# Designing a nanobody against Mini-ribonuclease 3

The target is Mini-ribonuclease 3 from Cyanobacteriota: MDPVQIRSLSLEALAYLGDAVWELHVRTRVLLPPRRLQWLHGDTVACVRASAQAKLATCLSPHLTVEEADWLRRGRNAGGTVPRRLDPATYRLATAFEALLGYLFLADRDRLGVILHLCDEFQHHHGPDTPSPEA

The starting nanobody, numbered sequentially along its chain: EVQLVESGGRLVRTGGSLRLSCAASGLNISTSLMSWFRQAPGKEREVVADILAHTGHAWHADFVKGRFTISRDNAKNTVYLQMNSLKPEDTAVYYCARLGGFLGNTYSHWGQGTQVTVSS

Backbone model:
């Protein structure tokens, strides 16, 4: 996809894609110590909750490029309908997080990898000072 | 075309110091996670240090903490490894690498390596 086409996508379209990207990443991560299958569902749900995603967006903010930060700002300022049981600020920031991931998946997959690595660090899967997995 | 070119490896005495450089071209390191690896003869390649070039946040392997420091200069598109208190066990080929791929655990680009030899 060329950069003009990507930037023409709505926030919602990018978040639709980013939801899948984040789910794939989380499922891959929770499998890295082998576990019984019934335990994997609980770990996955905790990581994909809107509150976890909103926290990640906040932690990522100092490490983003200007363009990436703009996606988070646009998401925080979106006026769409929020599910009644969810805090609007949390829901909107979680949607913005997903939109950022969807954007990077289309625009720069190497940068997406850096962002996902930081997310793992912030959620303490490897600890704040633990080395990254090696290739 | 993306290239990573290491330099600065040479023969040094035990206790000596050395600074390695990794010049990048074909990409801007400022949005990348950059790493130094090393591989001694007959051993597996191992990570030495990582740096998030945007902020300068760095991580060092336990076996080099207090002796080696990773750094970068975004204006020069270059990553460094300052190596102090060198030991014969530090003898290896040192590689610069860039994290890539959307899973966040694969290094997409590697340099050719620079040899560091530490004599007793």
């Amino acid at each position: 996809m060329d950069p003009v086409q990507i930037r023409s996508l709505s926030l919602e379209a990018l978040a639709y894609l980013g939801d899948a990207v984040w789910e794939l990443h989380v499922r891959t991560r929770v499998l890295l110590p082998p576990r019984r299958l019934q335990w994997l569902h609980g770990d996955t749900v905790a990581c994909v909750r809107a509150s976890a995603q909103a926290k990640l967006a906040t932690c990522l903010s100092p490490h983003l490029t200007v363009e990436e930060a703009d996606w988070l700002r646009r998401g925080r300022n979106a006026g769409g309908t929020v599910p009644r049981r969810l805090d609007p600020a949390t829901y909107r920031l979680a949607t913005a997080f997903e939109a950022l991931l969807g954007y990077l998946f289309l625009a720069d997959r190497d940068r997406l990898g850096v962002i996902l690595h930081l997310c793992d660090e912030f959620q303490h899967h490897h600890g704040p000072d633990t080395p990254s997995p090696e290739a | 075309e993306v290239q990573l070119v290491e330099s600065g490896g040479r023969l040094v005495r035990t206790g000596g110091s050395l600074r390695l450089s990794c010049a990048a071209s074909g990409l801007n390191i400022s949005t990348s996670l950059m790493s130094w690896f090393r591989q001694a003869p007959g051993k597996e390649r191992e990570v030495v240090a990582d740096i998030l070039a945007h902020t300068g946040h760095a991580w060092h392997a336990d076996f080099v903490k207090g002796r080696f420091t990773i750094s970068r200069d975004n204006a020069k598109n270059t990553v460094y490894l300052q190596m102090n208190s060198l030991k014969p066990e530090d003898t290896a080929v040192y590689y610069c690498a860039r994290l890539g791929g959307f899973l966040g655990n694969t290094y997409s680009h590697w340099g050719q390596g620079t040899q560091v030899t530490v004599s007793s």

All structures and binding effects here are computed predictions; none comes from an experiment.

## CDR3 and the target's helices

Is predicted binding worse or better with Leu99→Phe in the binder's CDR3 loop?

Result: Better, and this variant becomes the baseline. Like leucine, phenylalanine rests on target Val114 and His117, but the pose shifts: binder Phe102 leaves target Arg109 and gains Val21 and Leu116. The larger side chain may seat the loop more snugly on this hydrophobic surface.

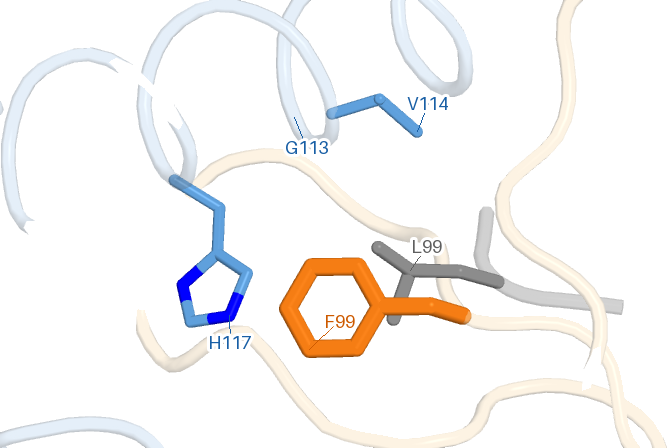
Leu99→Phe beside target Val114 and His117, with the old side chain gray, the new one orange and target residues blue. Dashes in these pictures mark polar contacts in a single prediction; some don't hold up in repeat predictions, and the text doesn't count them.

Can Leu33→Val in CDR1, with Phe102→Val and Leu103→Tyr in CDR3, be expected to benefit binding?

Result: No, the combination is strongly detrimental, and no reliable pose emerges. In the baseline, binder Leu33 touches target Leu37 and Val114, and binder Leu103 touches target Leu24. Binder Phe102 occupies a target pocket of Val21, Leu24, Phe105, Leu112 and Leu116. Valine probably underfills that pocket, though any of the substitutions could contribute.

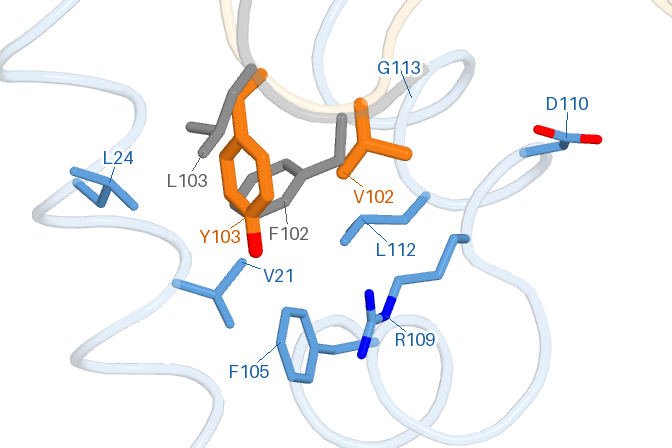
Phe102→Val and Leu103→Tyr near target Val21, Leu24 and Phe105.

## CDR2 and the CDR3 pocket

In the model, do Leu52→Val and Trp59→Leu in CDR2, plus Phe102→Tyr, help, hurt or make no difference?

Result: They hurt badly, leaving the binder's placement uncertain. Both original CDR2 residues lean on target Trp39, and binder Leu52 also meets target His63. Smaller side chains may loosen that packing, while tyrosine would bring a polar hydroxyl into a greasy pocket.

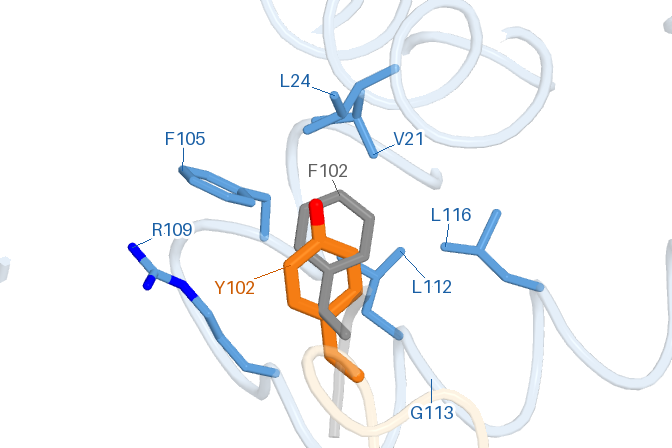
Phe102→Tyr among target Val21, Leu24, Phe105 and Leu112.

Is modelled binding worse or better with Leu52→Val alone?

Result: Far worse, again without a dependable pose. Valine is shorter and branches next to the backbone, so it may fail to reach target Trp39 and His63. This substitution could account for the previous loss by itself, leaving the effects of its companions unknown.

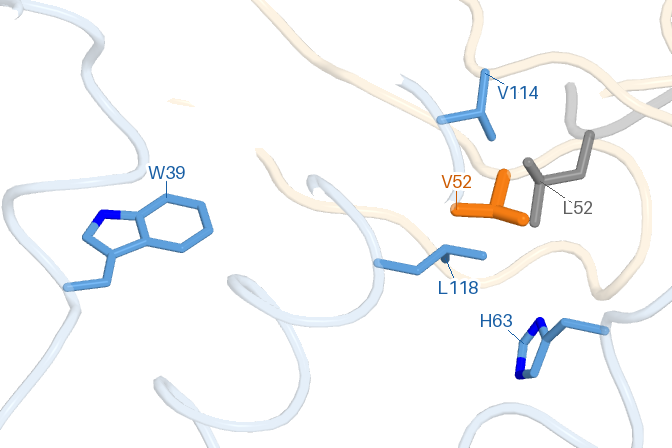
Leu52→Val with target Trp39, His63, Val114 and Leu118.

Can Leu52→Tyr and His57→Ile in CDR2, with Phe102→Trp, be regarded as beneficial for predicted binding?

Result: Yes, they are beneficial, and all are carried forward. The pose shifts, taking both CDR2 positions off target Trp39. Binder Tyr52 lies on target Val114 and Leu118 instead of His63, which binder Ile57 just grazes. Binder Trp102 holds the pocket, trading target Leu116 for Arg109. Larger aromatics plausibly cover more hydrophobic surface, but this variant cannot apportion the credit.

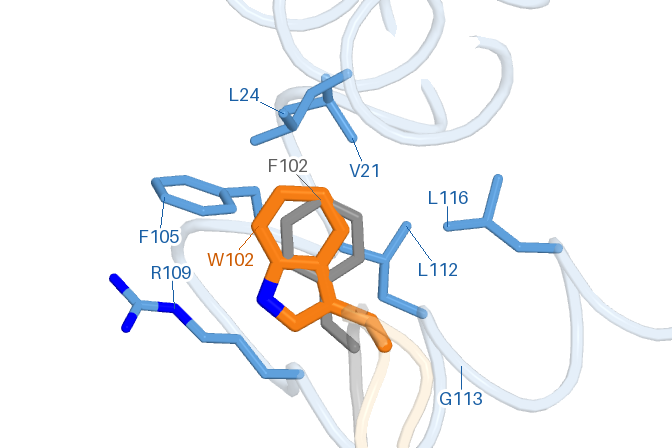
Phe102→Trp among target Leu24, Phe105, Arg109 and Leu112.

How does Tyr52→Met, with Leu103→Phe and Thr106→Gln in CDR3, rate for predicted binding: helps, hurts or neutral?

Result: Hurts severely, with no trustworthy pose. Methionine removes the ring lying on target Val114 and Leu118, and phenylalanine may crowd target Leu24, where leucine fits. Binder Thr106 only brushes target Arg35 in the baseline, so it seems a less likely cause.

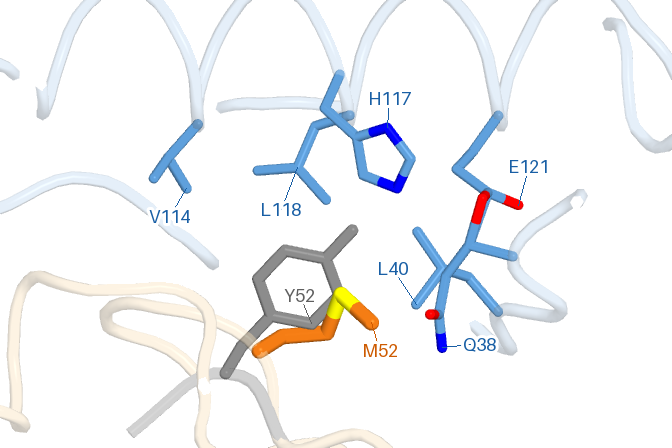
Tyr52→Met, overlaid on the baseline's pose, near target Val114, Leu118 and Glu121.

## Around target His117 and Glu121

Is computed binding worse or better with Asp50→Lys in CDR2?

Result: Better, and Lys50 joins the baseline. Aspartate forms a salt bridge with target Arg36. With the charge reversed, the pose moves, and lysine instead pairs with target Glu121 and hydrogen-bonds to His117. Its long, positive side chain seems to tie CDR2 to the helix the binder already grips.

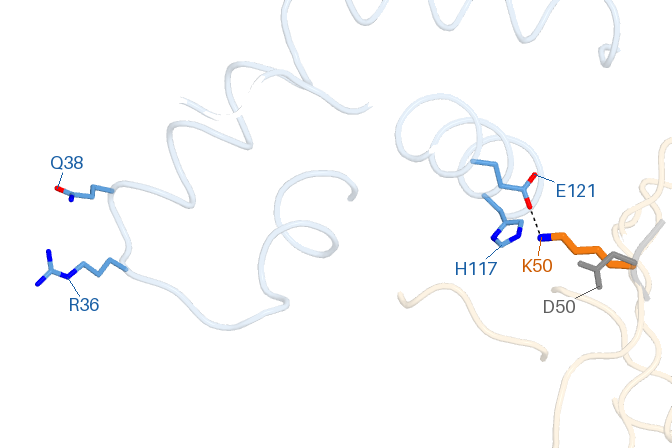
Asp50→Lys with target Arg36, His117 and Glu121.

Can Tyr52→Leu and Phe99→Leu, with Asn105→Arg in CDR3, be expected to benefit engagement of the target?

Result: No, they are detrimental. Binder Leu52 touches target His63, giving up tyrosine's packing on Val114 and Leu118 and its hydrogen bond to Glu121. Binder Leu99 loses target Gly113.

Binder Arg105 exchanges asparagine's hydrogen bond to target His117 for bonds to His25 and Thr28 and a salt bridge with Asp120, but sits near the target's like-charged Arg29. The new polar contacts apparently cannot offset the lost rings, that repulsion, or both.

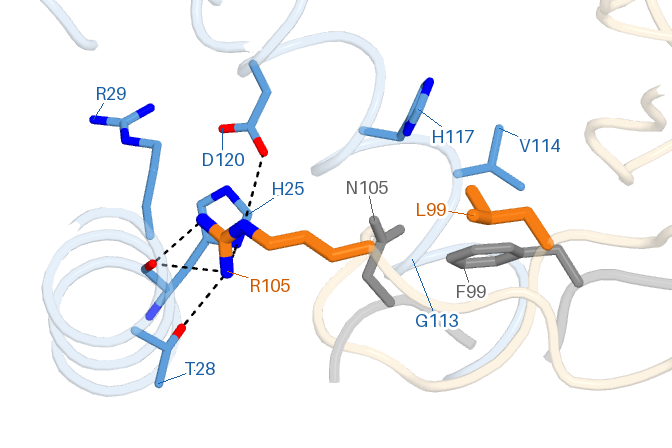
Asn105→Arg and Phe99→Leu with target His25, Arg29, His117 and Asp120.

Are Tyr52→Ile, Phe99→Leu and Trp102→Phe predicted to help, hurt or be neutral?

Result: They hurt greatly, and the model finds no convincing arrangement. Each shrinks a side chain lying along the target helix that runs through Leu112, Val114 and Leu118, and isoleucine cannot keep tyrosine's hydrogen bond to Glu121. Binder Leu99 and Phe102 both support a pose in the starting design, so suspicion falls on Ile52, branched like valine, or on the combined loss of bulk.

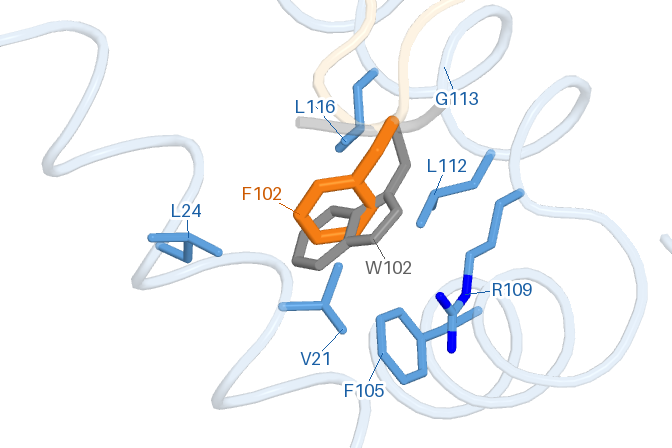
Trp102→Phe among target Val21, Leu24, Leu112 and Leu116.

## CDR2 around target His63

Is predicted binding worse or better with Ala53→Val and Thr55→Ser in CDR2, plus Asn105→Ala?

Result: Better, so this variant is the new baseline. Binder Ser55 hydrogen-bonds to target His63, where threonine simply packs, and binder Leu103 gains contact with target Thr28. Position 53 has no lasting target contact before or after. Alanine at 105 forfeits the hydrogen bond to target His117, which therefore looks dispensable. Serine's bond may contribute, but its effect is not isolated.

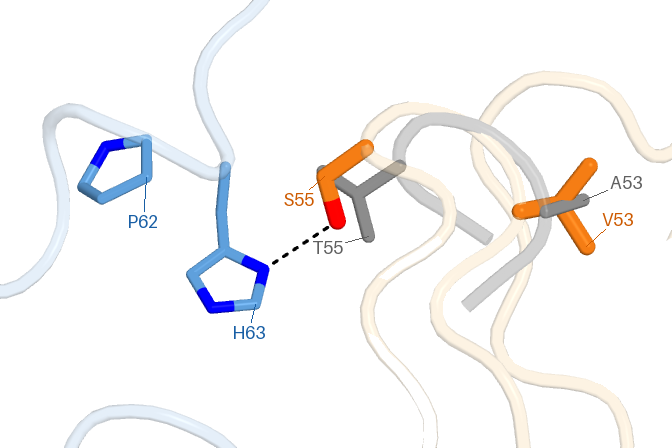
Thr55→Ser and Ala53→Val with target Pro62 and His63.

Can Tyr52→Pro, Ser55→Asn and Trp102→Ile be regarded as beneficial in the model?

Result: No, they are highly detrimental, yielding no credible pose. Proline removes the aromatic ring from target His63, Val114 and Leu118 and may distort CDR2. Asparagine may not reproduce serine's bond to His63, and isoleucine offers the pocket much less surface than tryptophan.

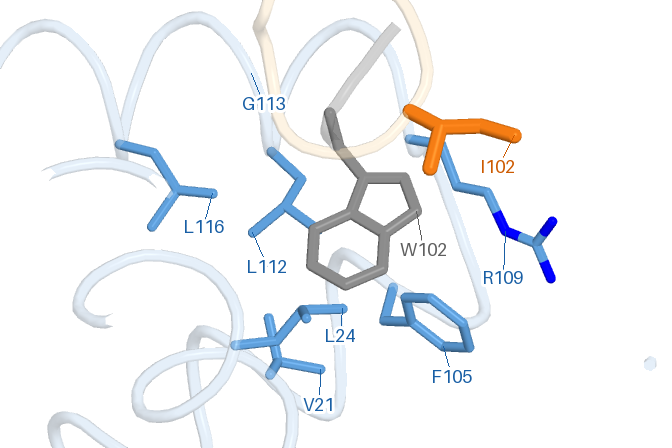
Trp102→Ile among target Val21, Leu24, Phe105 and Leu116.

How does Ile57→Leu rate for computed binding: helps, hurts or neutral?

Result: Neutral, so Ile57 stays. Both isomers rest against target His63, which seems indifferent to where they branch. Binder Tyr52 adds packing against target Glu121 without a clear payoff.

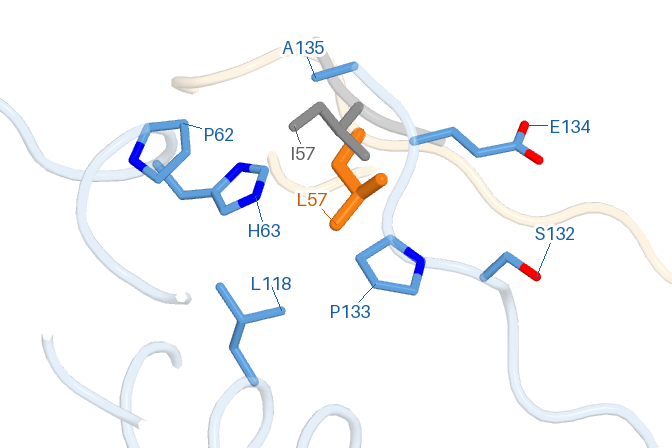
Ile57→Leu near target Pro62, His63 and Leu118.

Is predicted binding worse or better with Tyr52→Leu alone?

Result: Worse. Leucine keeps target Leu118 but loses His63, Val114 and the hydrogen bond to Glu121. A new contact between binder Lys50 and target Pro131 does not compensate. This comparison isolates tyrosine's advantage, which probably comes from combining a broad ring with a hydroxyl that reaches the carboxylate.

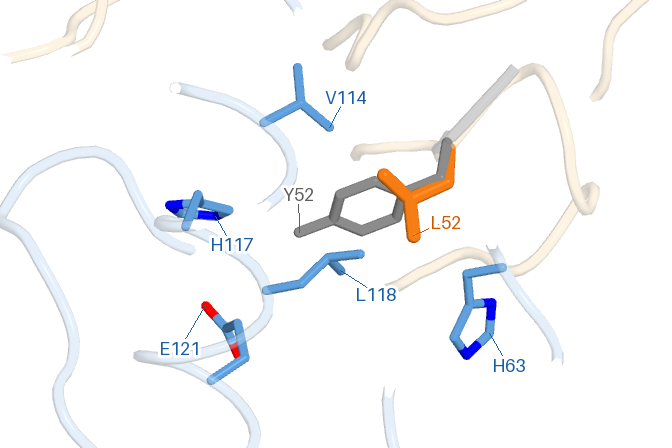
Tyr52→Leu with target His63, Val114, Leu118 and Glu121.

## Around target Thr65 and Arg111

Can His54→Tyr in CDR2 be expected to benefit binding?

Result: No, it is inconsequential, and His54 remains. Histidine hydrogen-bonds to the backbone of target Leu64 and touches Thr65, whereas tyrosine lies against both. Extra packing appears roughly to balance the lost bond.

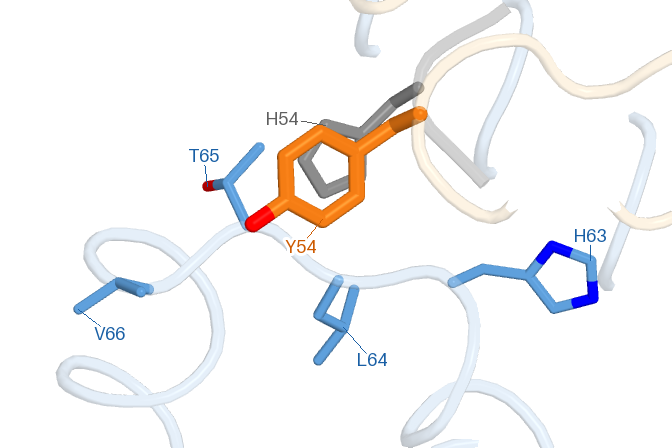
His54→Tyr beside target Leu64 and Thr65.

Does Thr31→Val in CDR1 help or hurt modelled binding, or is it neutral?

Result: Neutral, and the baseline stands. Both residues press against target Arg111 and hydrogen-bond to it through the binder's backbone. Valine has nearly threonine's shape, so the hydroxyl seems unnecessary.

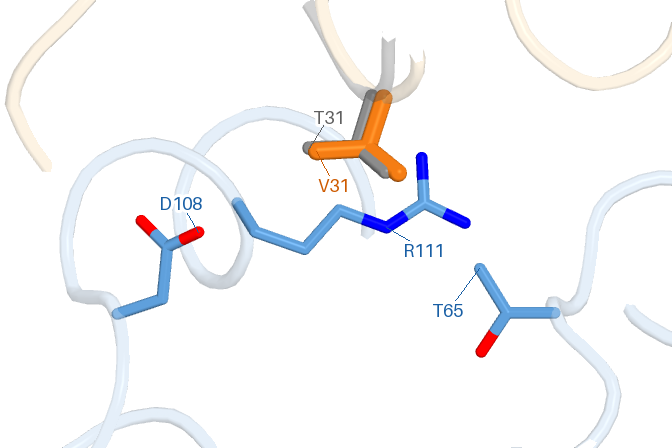
Thr31→Val with target Thr65, Asp108 and Arg111.

Is predicted binding worse or better with Thr31→Glu?

Result: Neither; it is essentially unchanged, and Thr31 is kept. The backbone bond to target Arg111 survives, while packing moves to Thr65. Glutamate sits near the target's negative Glu68 and Asp108 without an evident penalty, perhaps because water screens the charges.

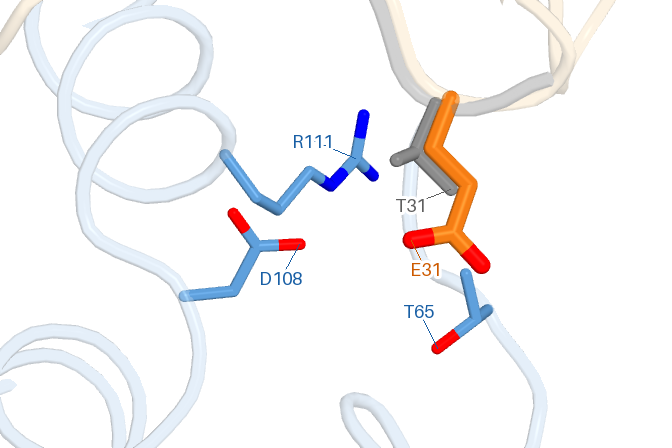
Thr31→Glu with target Thr65, Asp108 and Arg111.

## The target's C-terminal tail

Can Trp59→Asn in CDR2 be regarded as beneficial for computed binding?

Result: No, it is inconsequential, and Trp59 stays. Tryptophan touches target Pro131, while asparagine finds no consistent partner. Packing against this probably flexible tail seems to be worth little.

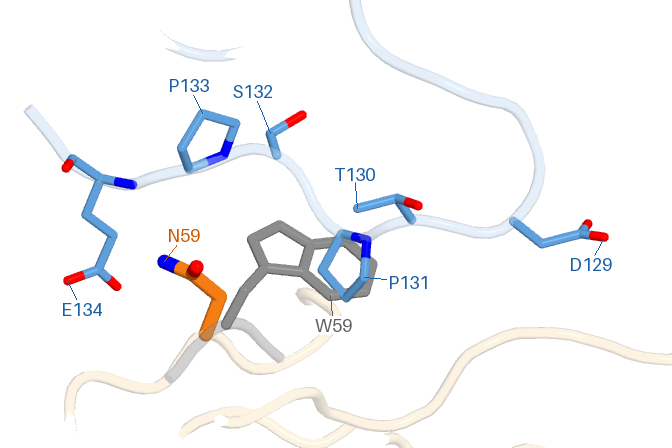
Trp59→Asn near target Asp129, Pro131 and Pro133.

## The whole interface

The best design carries Asp50→Lys, Leu52→Tyr, Ala53→Val, Thr55→Ser, His57→Ile, Leu99→Phe, Phe102→Trp and Asn105→Ala. It is predicted to bind far better than the starting nanobody, with a confidently modelled interface.

Its sequence: EVQLVESGGRLVRTGGSLRLSCAASGLNISTSLMSWFRQAPGKEREVVAKIYVHSGIAWHADFVKGRFTISRDNAKNTVYLQMNSLKPEDTAVYYCARFGGWLGATYSHWGQGTQVTVSS

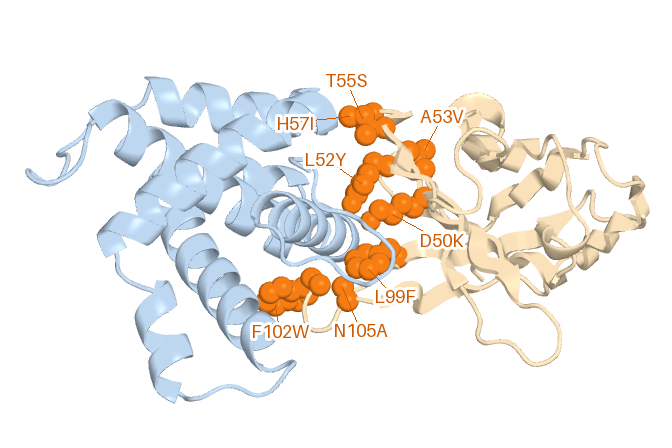
The final complex, with the target pale blue, the binder pale orange and side chains that differ from the start as orange spheres.

The predictions favor aromatic side chains on the target's helices: Phe99 against target Gly113 and His117, and Tyr52 across target His63, Val114 and Leu118, its hydroxyl reaching Glu121. They also appear to favor a large aromatic at binder position 102 for the hydrophobic pocket, although that position never changes alone. At binder position 50, they prefer lysine, paired with target Glu121, to aspartate.

Supporting contacts in the model include binder Ser55 with target His63, binder Leu103 with target Leu24 and Thr28, and an untested salt bridge from binder Arg98 to target Asp110. Binder positions 31, 54, 57 and 59 tolerate the single substitutions tried.

The clearest thing to avoid is a smaller aliphatic residue at binder position 52, where predicted binding falls from tyrosine to leucine and, in an earlier pose, sharply from leucine to valine. Shrinking position 102 also looks risky, since every variant that does so is predicted to fare far worse.